Researcher: Which surface does this nanobody cover on the DUF3072 domain-containing protein from Pseudolabrys taiwanensis?

The target sequence: MTTSDSTKGGPDAILSTGADAPMSEDQERTLRELSKDAREPEAFSRALTQTEAARRITVLRAKLKLMSEPPHTA

The starting nanobody: QVQLQESGGGLVQAGGSLRLSCAASGSISSILIMGWYRQAPGKQRELVAHSLSEDVTRYADSVKGRFTISRDNAKNTVYLQMNSLKPEDTAVYYCNALIKDSGGRPGAYWGQGTQVTVSS

The two are predicted to dock like this:
Amino acid sequence: MTTSDSTKGGPDAILSTGADAPMSEDQERTLRELSKDAREPEAFSRALTQTEAARRITVLRAKLKLMSEPPHTA
Amino acid sequence: QVQLQESGGGLVQAGGSLRLSCAASGSISSILIMGWYRQAPGKQRELVAHSLSEDVTRYADSVKGRFTISRDNAKNTVYLQMNSLKPEDTAVYYCNALIKDSGGRPGAYWGQGTQVTVSS
């Protein structure tokens, strides 16, 4: 038994497969709602990978929860 | 324990340029969102520019083509290059950031503001 069997391909294959699968329908729906709610329409794109969609979903949820109150200046 | 410090504001002639800086310090693992808001006397605060990633930036319509946001990750600093300044750009400019601390927890932070005054 070998624990050194690599499941990684070569460098060129990694670059090609480094673009994760296209975002799922659930991610697309979630990102569309979050982009609207957070007033970030340019954060939505139909051409995202699952990894990038998940990253943007996390960022937008944090924005909505944490950046809702501006400073008082007067 | 993250702090934002703004600099680069001041008085400038119409048509001139300024570069604002916002340096984040403290227990930082990554900067998720960095942006600039401004508030003129008697007006509501408005978004000027912010960046969610290198590919996703948003600018107010009134500053598109004149202002550019950029980052220096080595210094945890974000810049706002302001060109072709107009008297209407006169305001207090606030840095605003969503930053993941060293424990991986995201938090929202605001600077104290820096005055930009554009004379005609």

Modeller: It covers a mostly helical face, where hydrophobic side chains lie among basic ones, and a neighbouring loop bearing a glutamate. Every structure and outcome here is a computed prediction, with no laboratory measurement behind it. Numbering runs sequentially along each chain, without an antibody scheme.

Researcher: With the start as our working design, what does H50Q/L98K do in CDR2 and CDR3?

Modeller: The predicted effect is strongly negative. Binder His50 originally hydrogen-bonds to target Glu40, and binder Leu98 rests against target Ala62, Lys63, Leu66 and Met67. The variant cannot be placed reliably. Lysine plausibly suits that largely nonpolar patch poorly, though either swap could be responsible.

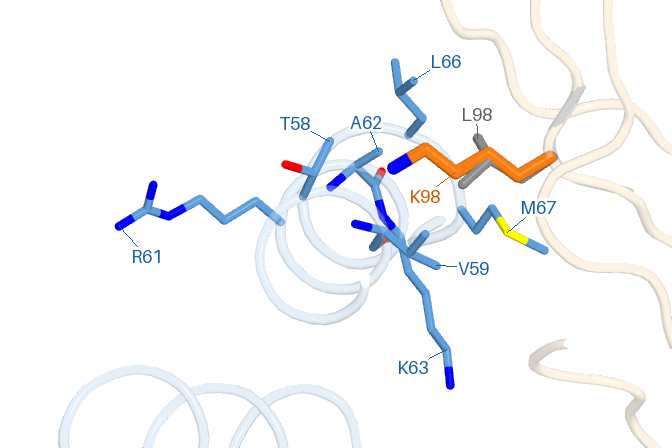
L98K is overlaid on the earlier pose, old side chain gray and new orange, with target residues including Ala62, Lys63 and Leu66 in blue. Each close-up shows one of several predicted models, with close polar atoms joined by dashes; the text goes by what most predictions agree on, which may be fewer bonds.

Researcher: What about N96D/P106Q, both in CDR3?

Modeller: It scores below the working design. Binder Asn96 grazes target Met67, and binder Pro106 lies against target Ala62 and Leu66. Their replacements have no dependable placement, but added charge and polarity may be unwelcome beside these hydrophobic residues.

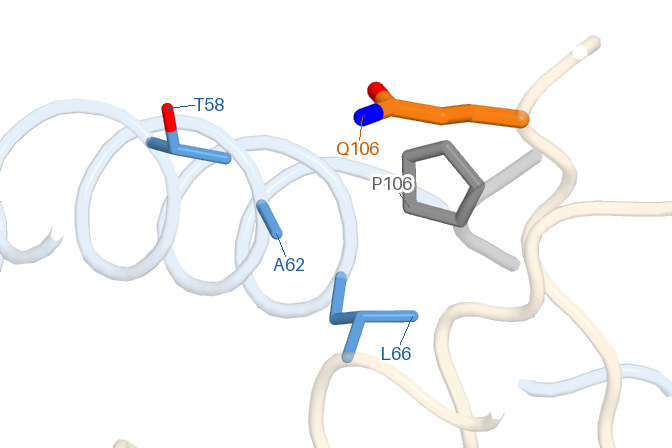
P106Q is shown with target Thr58, Ala62 and Leu66.

Researcher: And L98W/A108V in the same loop?

Modeller: The modelled interface deteriorates. Both original residues touch target Leu66, and the variant's docking is uncertain. The replacements are hydrophobic but larger, so crowding is one possible cause.

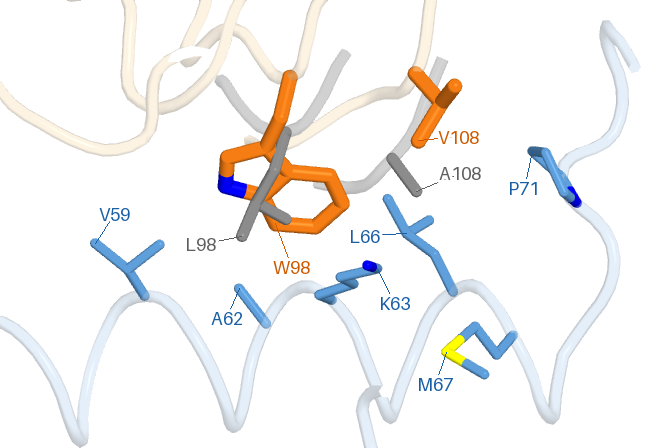
L98W/A108V appears with target residues including Lys63, Leu66 and Met67.

Researcher: How does L32G/N96F, in CDR1 and CDR3, fare?

Modeller: Its predicted effect is negative. Glycine removes the side chain covering target Val59, while phenylalanine adds bulk where asparagine skims target Met67. No clear binding arrangement emerges, so lost packing is only a candidate explanation.

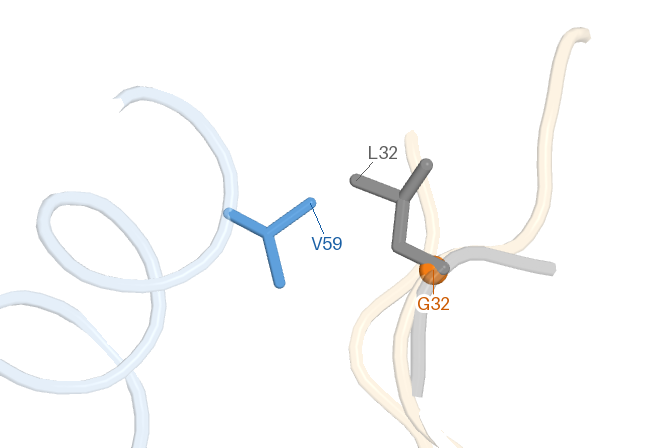
L32G is superimposed on the earlier pose beside target Val59.

Researcher: What happens with L52G/L98I, in CDR2 and CDR3?

Modeller: This scores below the working design. Binder Leu52 normally leans on target Glu40 and Val59, which glycine has no side chain to do. Isoleucine branches closer to the backbone than binder Leu98 and may fit the target helix differently, but the new contacts are unresolved.

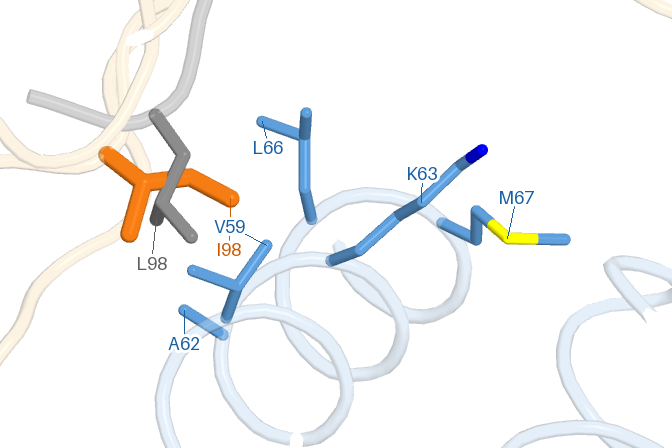
L98I is drawn with target residues including Ala62, Lys63 and Leu66.

Researcher: And the CDR2 pair H50W/T57N?

Modeller: The modelled interface deteriorates. Before the swaps, binder His50 bonds to target Glu40 and binder Thr57 just brushes target Glu42. Afterwards the pose is uncertain. Tryptophan can donate a hydrogen bond, but perhaps not with histidine's geometry.

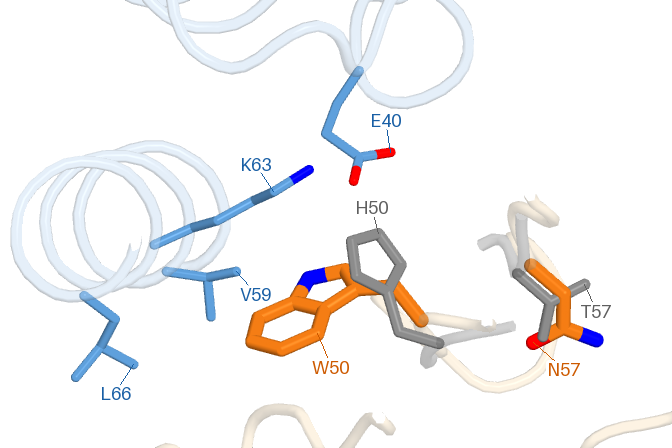
H50W/T57N is shown with target Glu40, Val59, Lys63 and Leu66.

Researcher: What do two CDR3 aromatics, L98Y/P106W, give?

Modeller: A negative predicted effect. The original leucine and proline share target Ala62 and Leu66. Two large rings might overfill that space, although there is no trustworthy pose to confirm it.

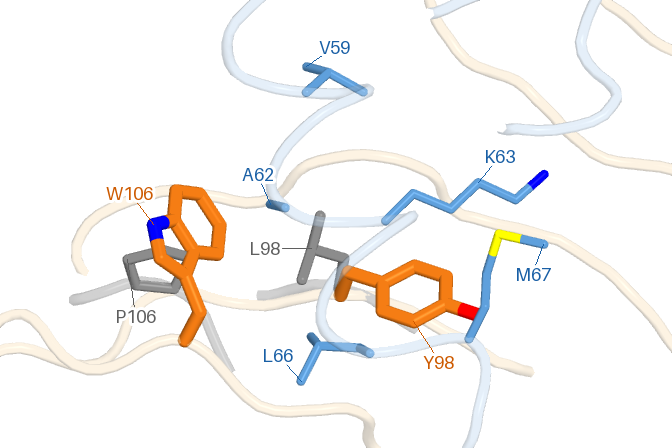
L98Y/P106W appears with target residues including Ala62, Lys63 and Leu66.

Researcher: How about L32Y/A108N, in CDR1 and CDR3?

Modeller: It scores above the working design, and both swaps carry forward. Where leucine covers only target Val59, binder Tyr32 spans target Thr58, Val59 and Ala62. Binder Asn108 keeps just a trace of alanine's contact with target Leu66, and binder Ile33 and Pro106 lose their packing against target Lys63 and Leu66, respectively. The ring's wider coverage may outweigh those losses, but neither swap is tested alone.

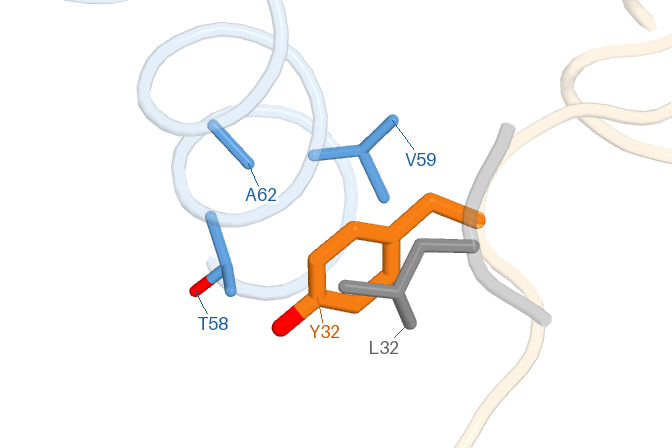
L32Y is shown with target Thr58, Val59 and Ala62.

Researcher: What follows from S30D/I31V in CDR1?

Modeller: The modelled interface improves, making this the working design. Neither old residue has a lasting contact, whereas binder Asp30 forms a salt bridge with target Arg55, which binder Val31 lightly touches. Binder Ile33 regains target Lys63, while binder Pro106 loosens from target Ala62. Charge pairing is a plausible contributor to the pair's gain.

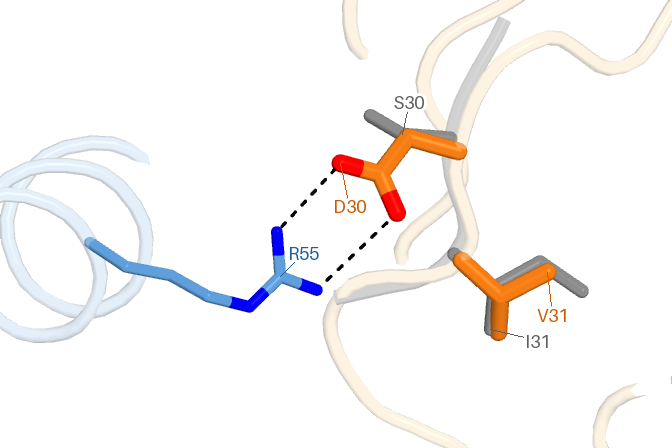
S30D/I31V is drawn beside target Arg55.

Researcher: From there, what does D30S/N108L do?

Modeller: It scores far below the working design. Binder Ser30 gives up the bridge to target Arg55, and binder Leu108, like asparagine, only grazes target Leu66. The added hydrophobic bulk seems to offer nothing in exchange for the lost charge pair.

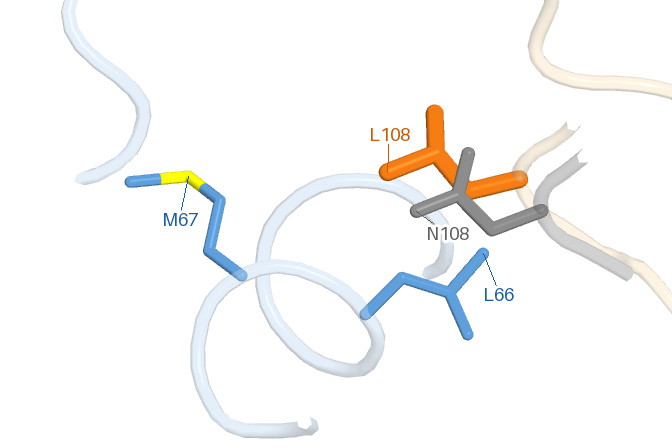
N108L appears with target Leu66 and Met67.

Researcher: And L52H/L98M?

Modeller: The modelled interface deteriorates sharply. Binder His52 gains a hydrogen bond to target Glu40 but loses target Val59. Binder Met98 retains target Lys63 and Leu66 while losing Ala62 and Met67. Binder Arg58 even gains a salt bridge to target Glu42 and escapes the like charge of target Lys63, which suggests that the leucines' packing matters more than these polar gains.

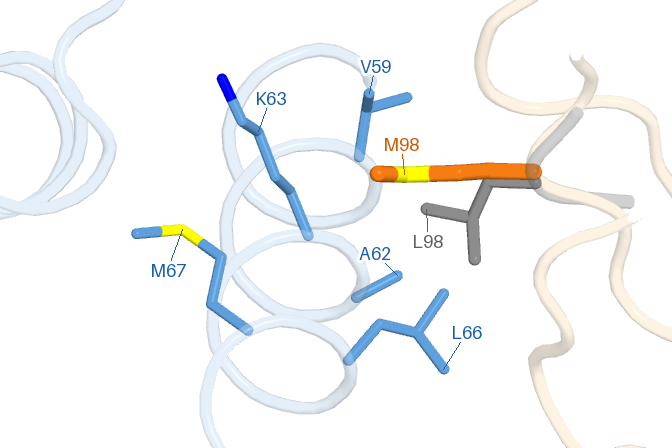
L98M is shown with target residues including Ala62, Leu66 and Met67.

Researcher: What about Y32F/L52I?

Modeller: The predicted effect is negative. Binder Phe32 keeps tyrosine's partners, but binder Ile52 holds target Glu40 without Val59. Binder His50 also stops packing against that glutamate, and binder Asp55 approaches the similarly charged target Glu52. Altered branching may disturb CDR2's fit, though the missing hydroxyl could also matter.

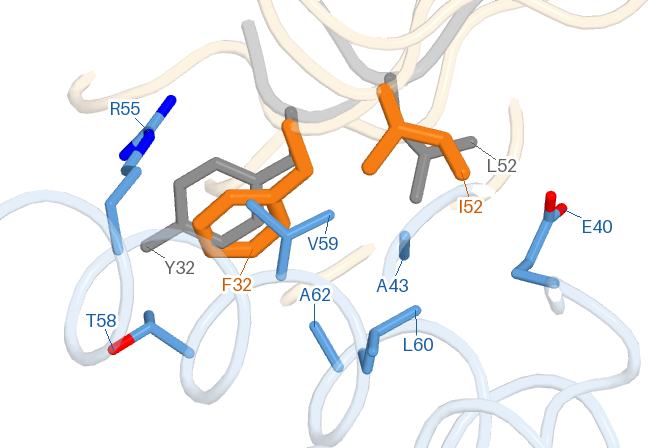
Y32F/L52I is drawn with target residues including Glu40, Thr58, Val59 and Ala62.

Researcher: How does Y32I/G107L, in CDR1 and CDR3, compare?

Modeller: It scores far below the working design. The ring lying across target Thr58, Val59 and Ala62 disappears, and leucine replaces a glycine that skims target Leu66. With no reliable pose, reduced coverage and restricted loop flexibility both remain possibilities.

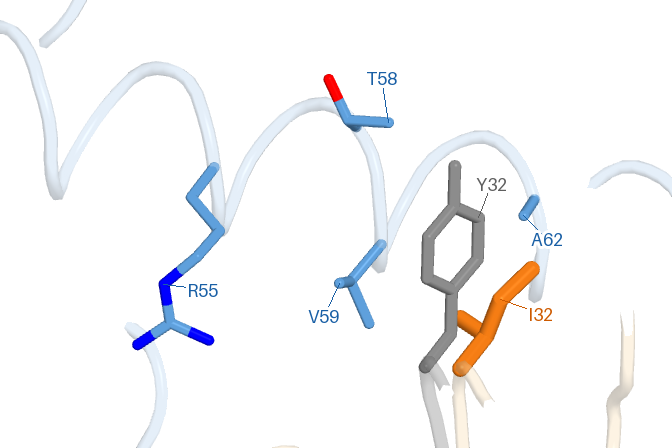
Y32I appears with target Arg55, Thr58, Val59 and Ala62.

Researcher: And D30K/R58Y, in CDR1 and CDR2?

Modeller: Here the predicted effect is strongly negative. Lysine reverses the charge that pairs with target Arg55. Tyrosine removes a positive charge near target Lys63, but also the arginine that hydrogen-bonds to the backbone of target Arg39. Both polar links may be lost, though the variant's placement is too uncertain to tell.

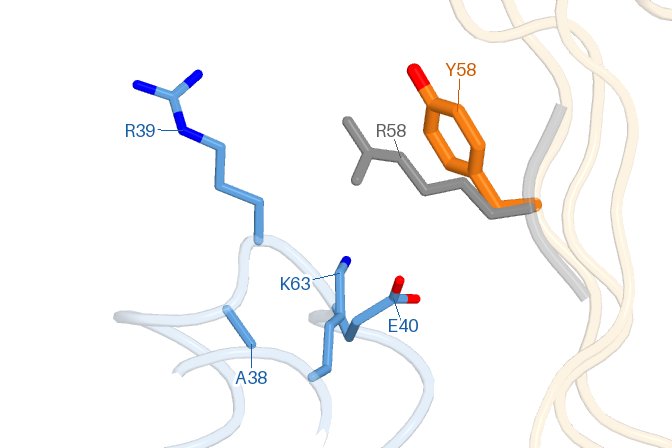
R58Y is overlaid on the earlier pose with target Ala38, Arg39, Glu40 and Lys63.

Researcher: What does S53A/T57R do in CDR2?

Modeller: The modelled interface improves, and both swaps join the working design. Binder Ala53 brushes target Arg56, where serine has no persistent contact, and binder Arg57 touches target Glu42 as faintly as threonine does. The unchanged binder Asp55 gains a salt bridge with target Arg56, so the benefit may come indirectly, through the loop's positioning.

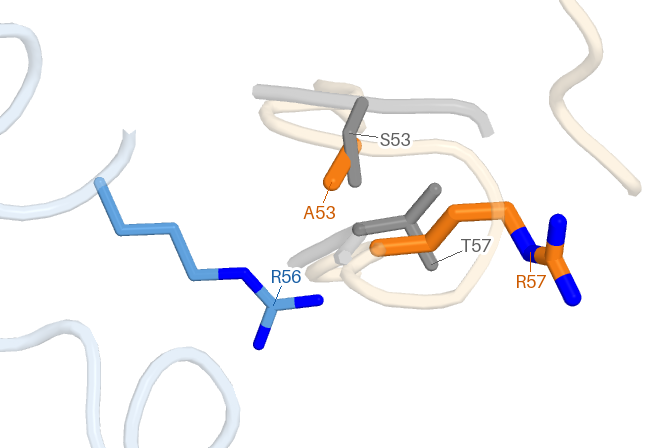
S53A/T57R is shown beside target Arg56.

Researcher: What is the result of D30R/G107N?

Modeller: It scores below the working design. Binder Arg30 loses the bridge to target Arg55 and finds no stable partner, while binder Asn107, like glycine, scarcely reaches target Leu66. A backbone hydrogen bond with target Arg55 shifts from binder Val31 to binder Leu52, which loses its packing against target Leu60. This again fits a preference for an acid at binder position 30.

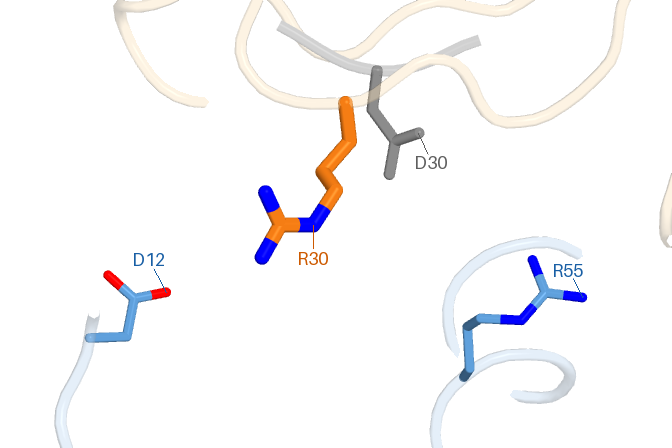
D30R is drawn with target Asp12 and Arg55.

Researcher: How about H50Y/P106L?

Modeller: The modelled interface deteriorates greatly. Binder Tyr50 keeps histidine's contacts with target Glu40 and adds a hydrogen bond to target Lys63. Binder Leu106 settles against target Ala62, which proline only grazes. These contacts do not explain the drop.

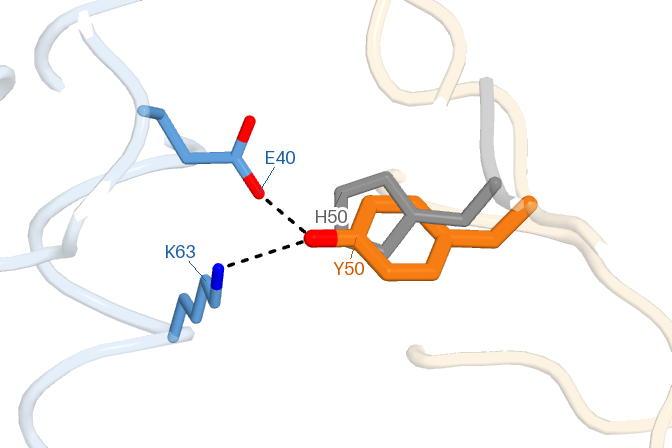
H50Y appears with target Glu40 and Lys63.

Researcher: And H50Y/L98Q?

Modeller: The predicted effect is negative. Binder Tyr50 again bonds to target Glu40, but binder Gln98 keeps only target Leu66, losing leucine's contacts with Ala62 and Lys63. Binder Leu52 also slips off target Leu60. A polar amide probably covers this patch less well, though tyrosine may contribute.

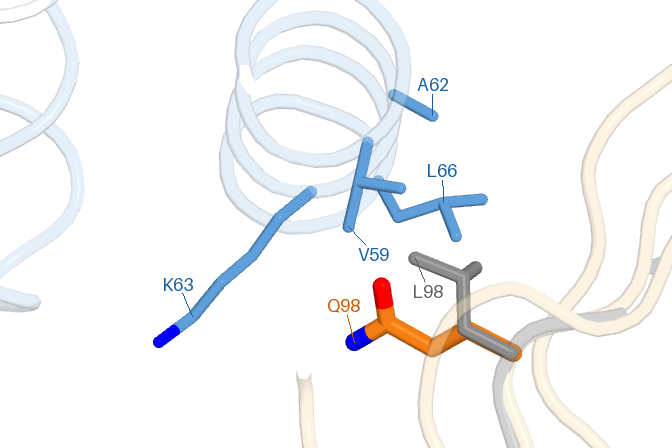
L98Q is shown with target Val59, Ala62, Lys63 and Leu66.

Researcher: Which design comes out best overall?

Modeller: The one carrying S30D/I31V/L32Y/S53A/T57R/A108N. It scores far above the start, and its interface is predicted with moderate confidence.

Its sequence: QVQLQESGGGLVQAGGSLRLSCAASGSISDVYIMGWYRQAPGKQRELVAHSLAEDVRRYADSVKGRFTISRDNAKNTVYLQMNSLKPEDTAVYYCNALIKDSGGRPGNYWGQGTQVTVSS

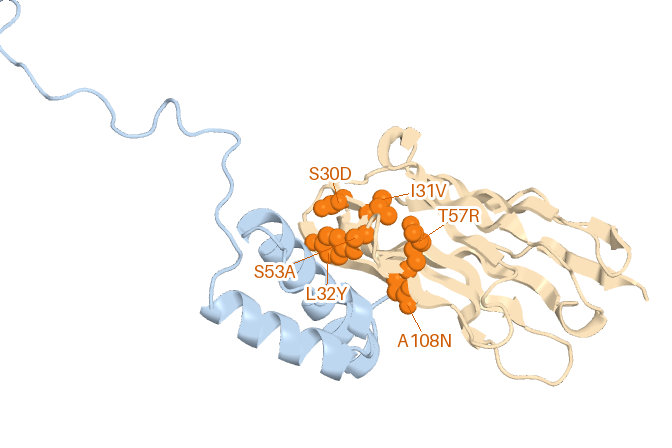
The final complex shows the target in pale blue and the binder in pale orange, with side chains that differ from the start as orange spheres.

Researcher: So what does this target want from a binder?

Modeller: The predictions favor well-fitted hydrophobic packing flanked by charge pairs. On the binder, that means Tyr32 across target Thr58, Val59 and Ala62, with Ile33 alongside, Leu52 against target Glu40, Val59 and Leu60, and Leu98 against target Ala62, Lys63 and Leu66. Acids at binder positions 30 and 55 meet target Arg55 and Arg56, while binder His50 and Arg58 hydrogen-bond to target Glu40 and the Arg39 backbone.

The predictions disfavor removing the binder's acid at 30, replacing His50 or Pro106, enlarging Gly107, or exchanging Leu52 or Leu98, even for similar hydrophobic residues. Because all swaps come in pairs, these single-position preferences are inferences. Extra hydrogen bonds alone do not ensure a better modelled interface, especially when they come at the cost of packing along the helix.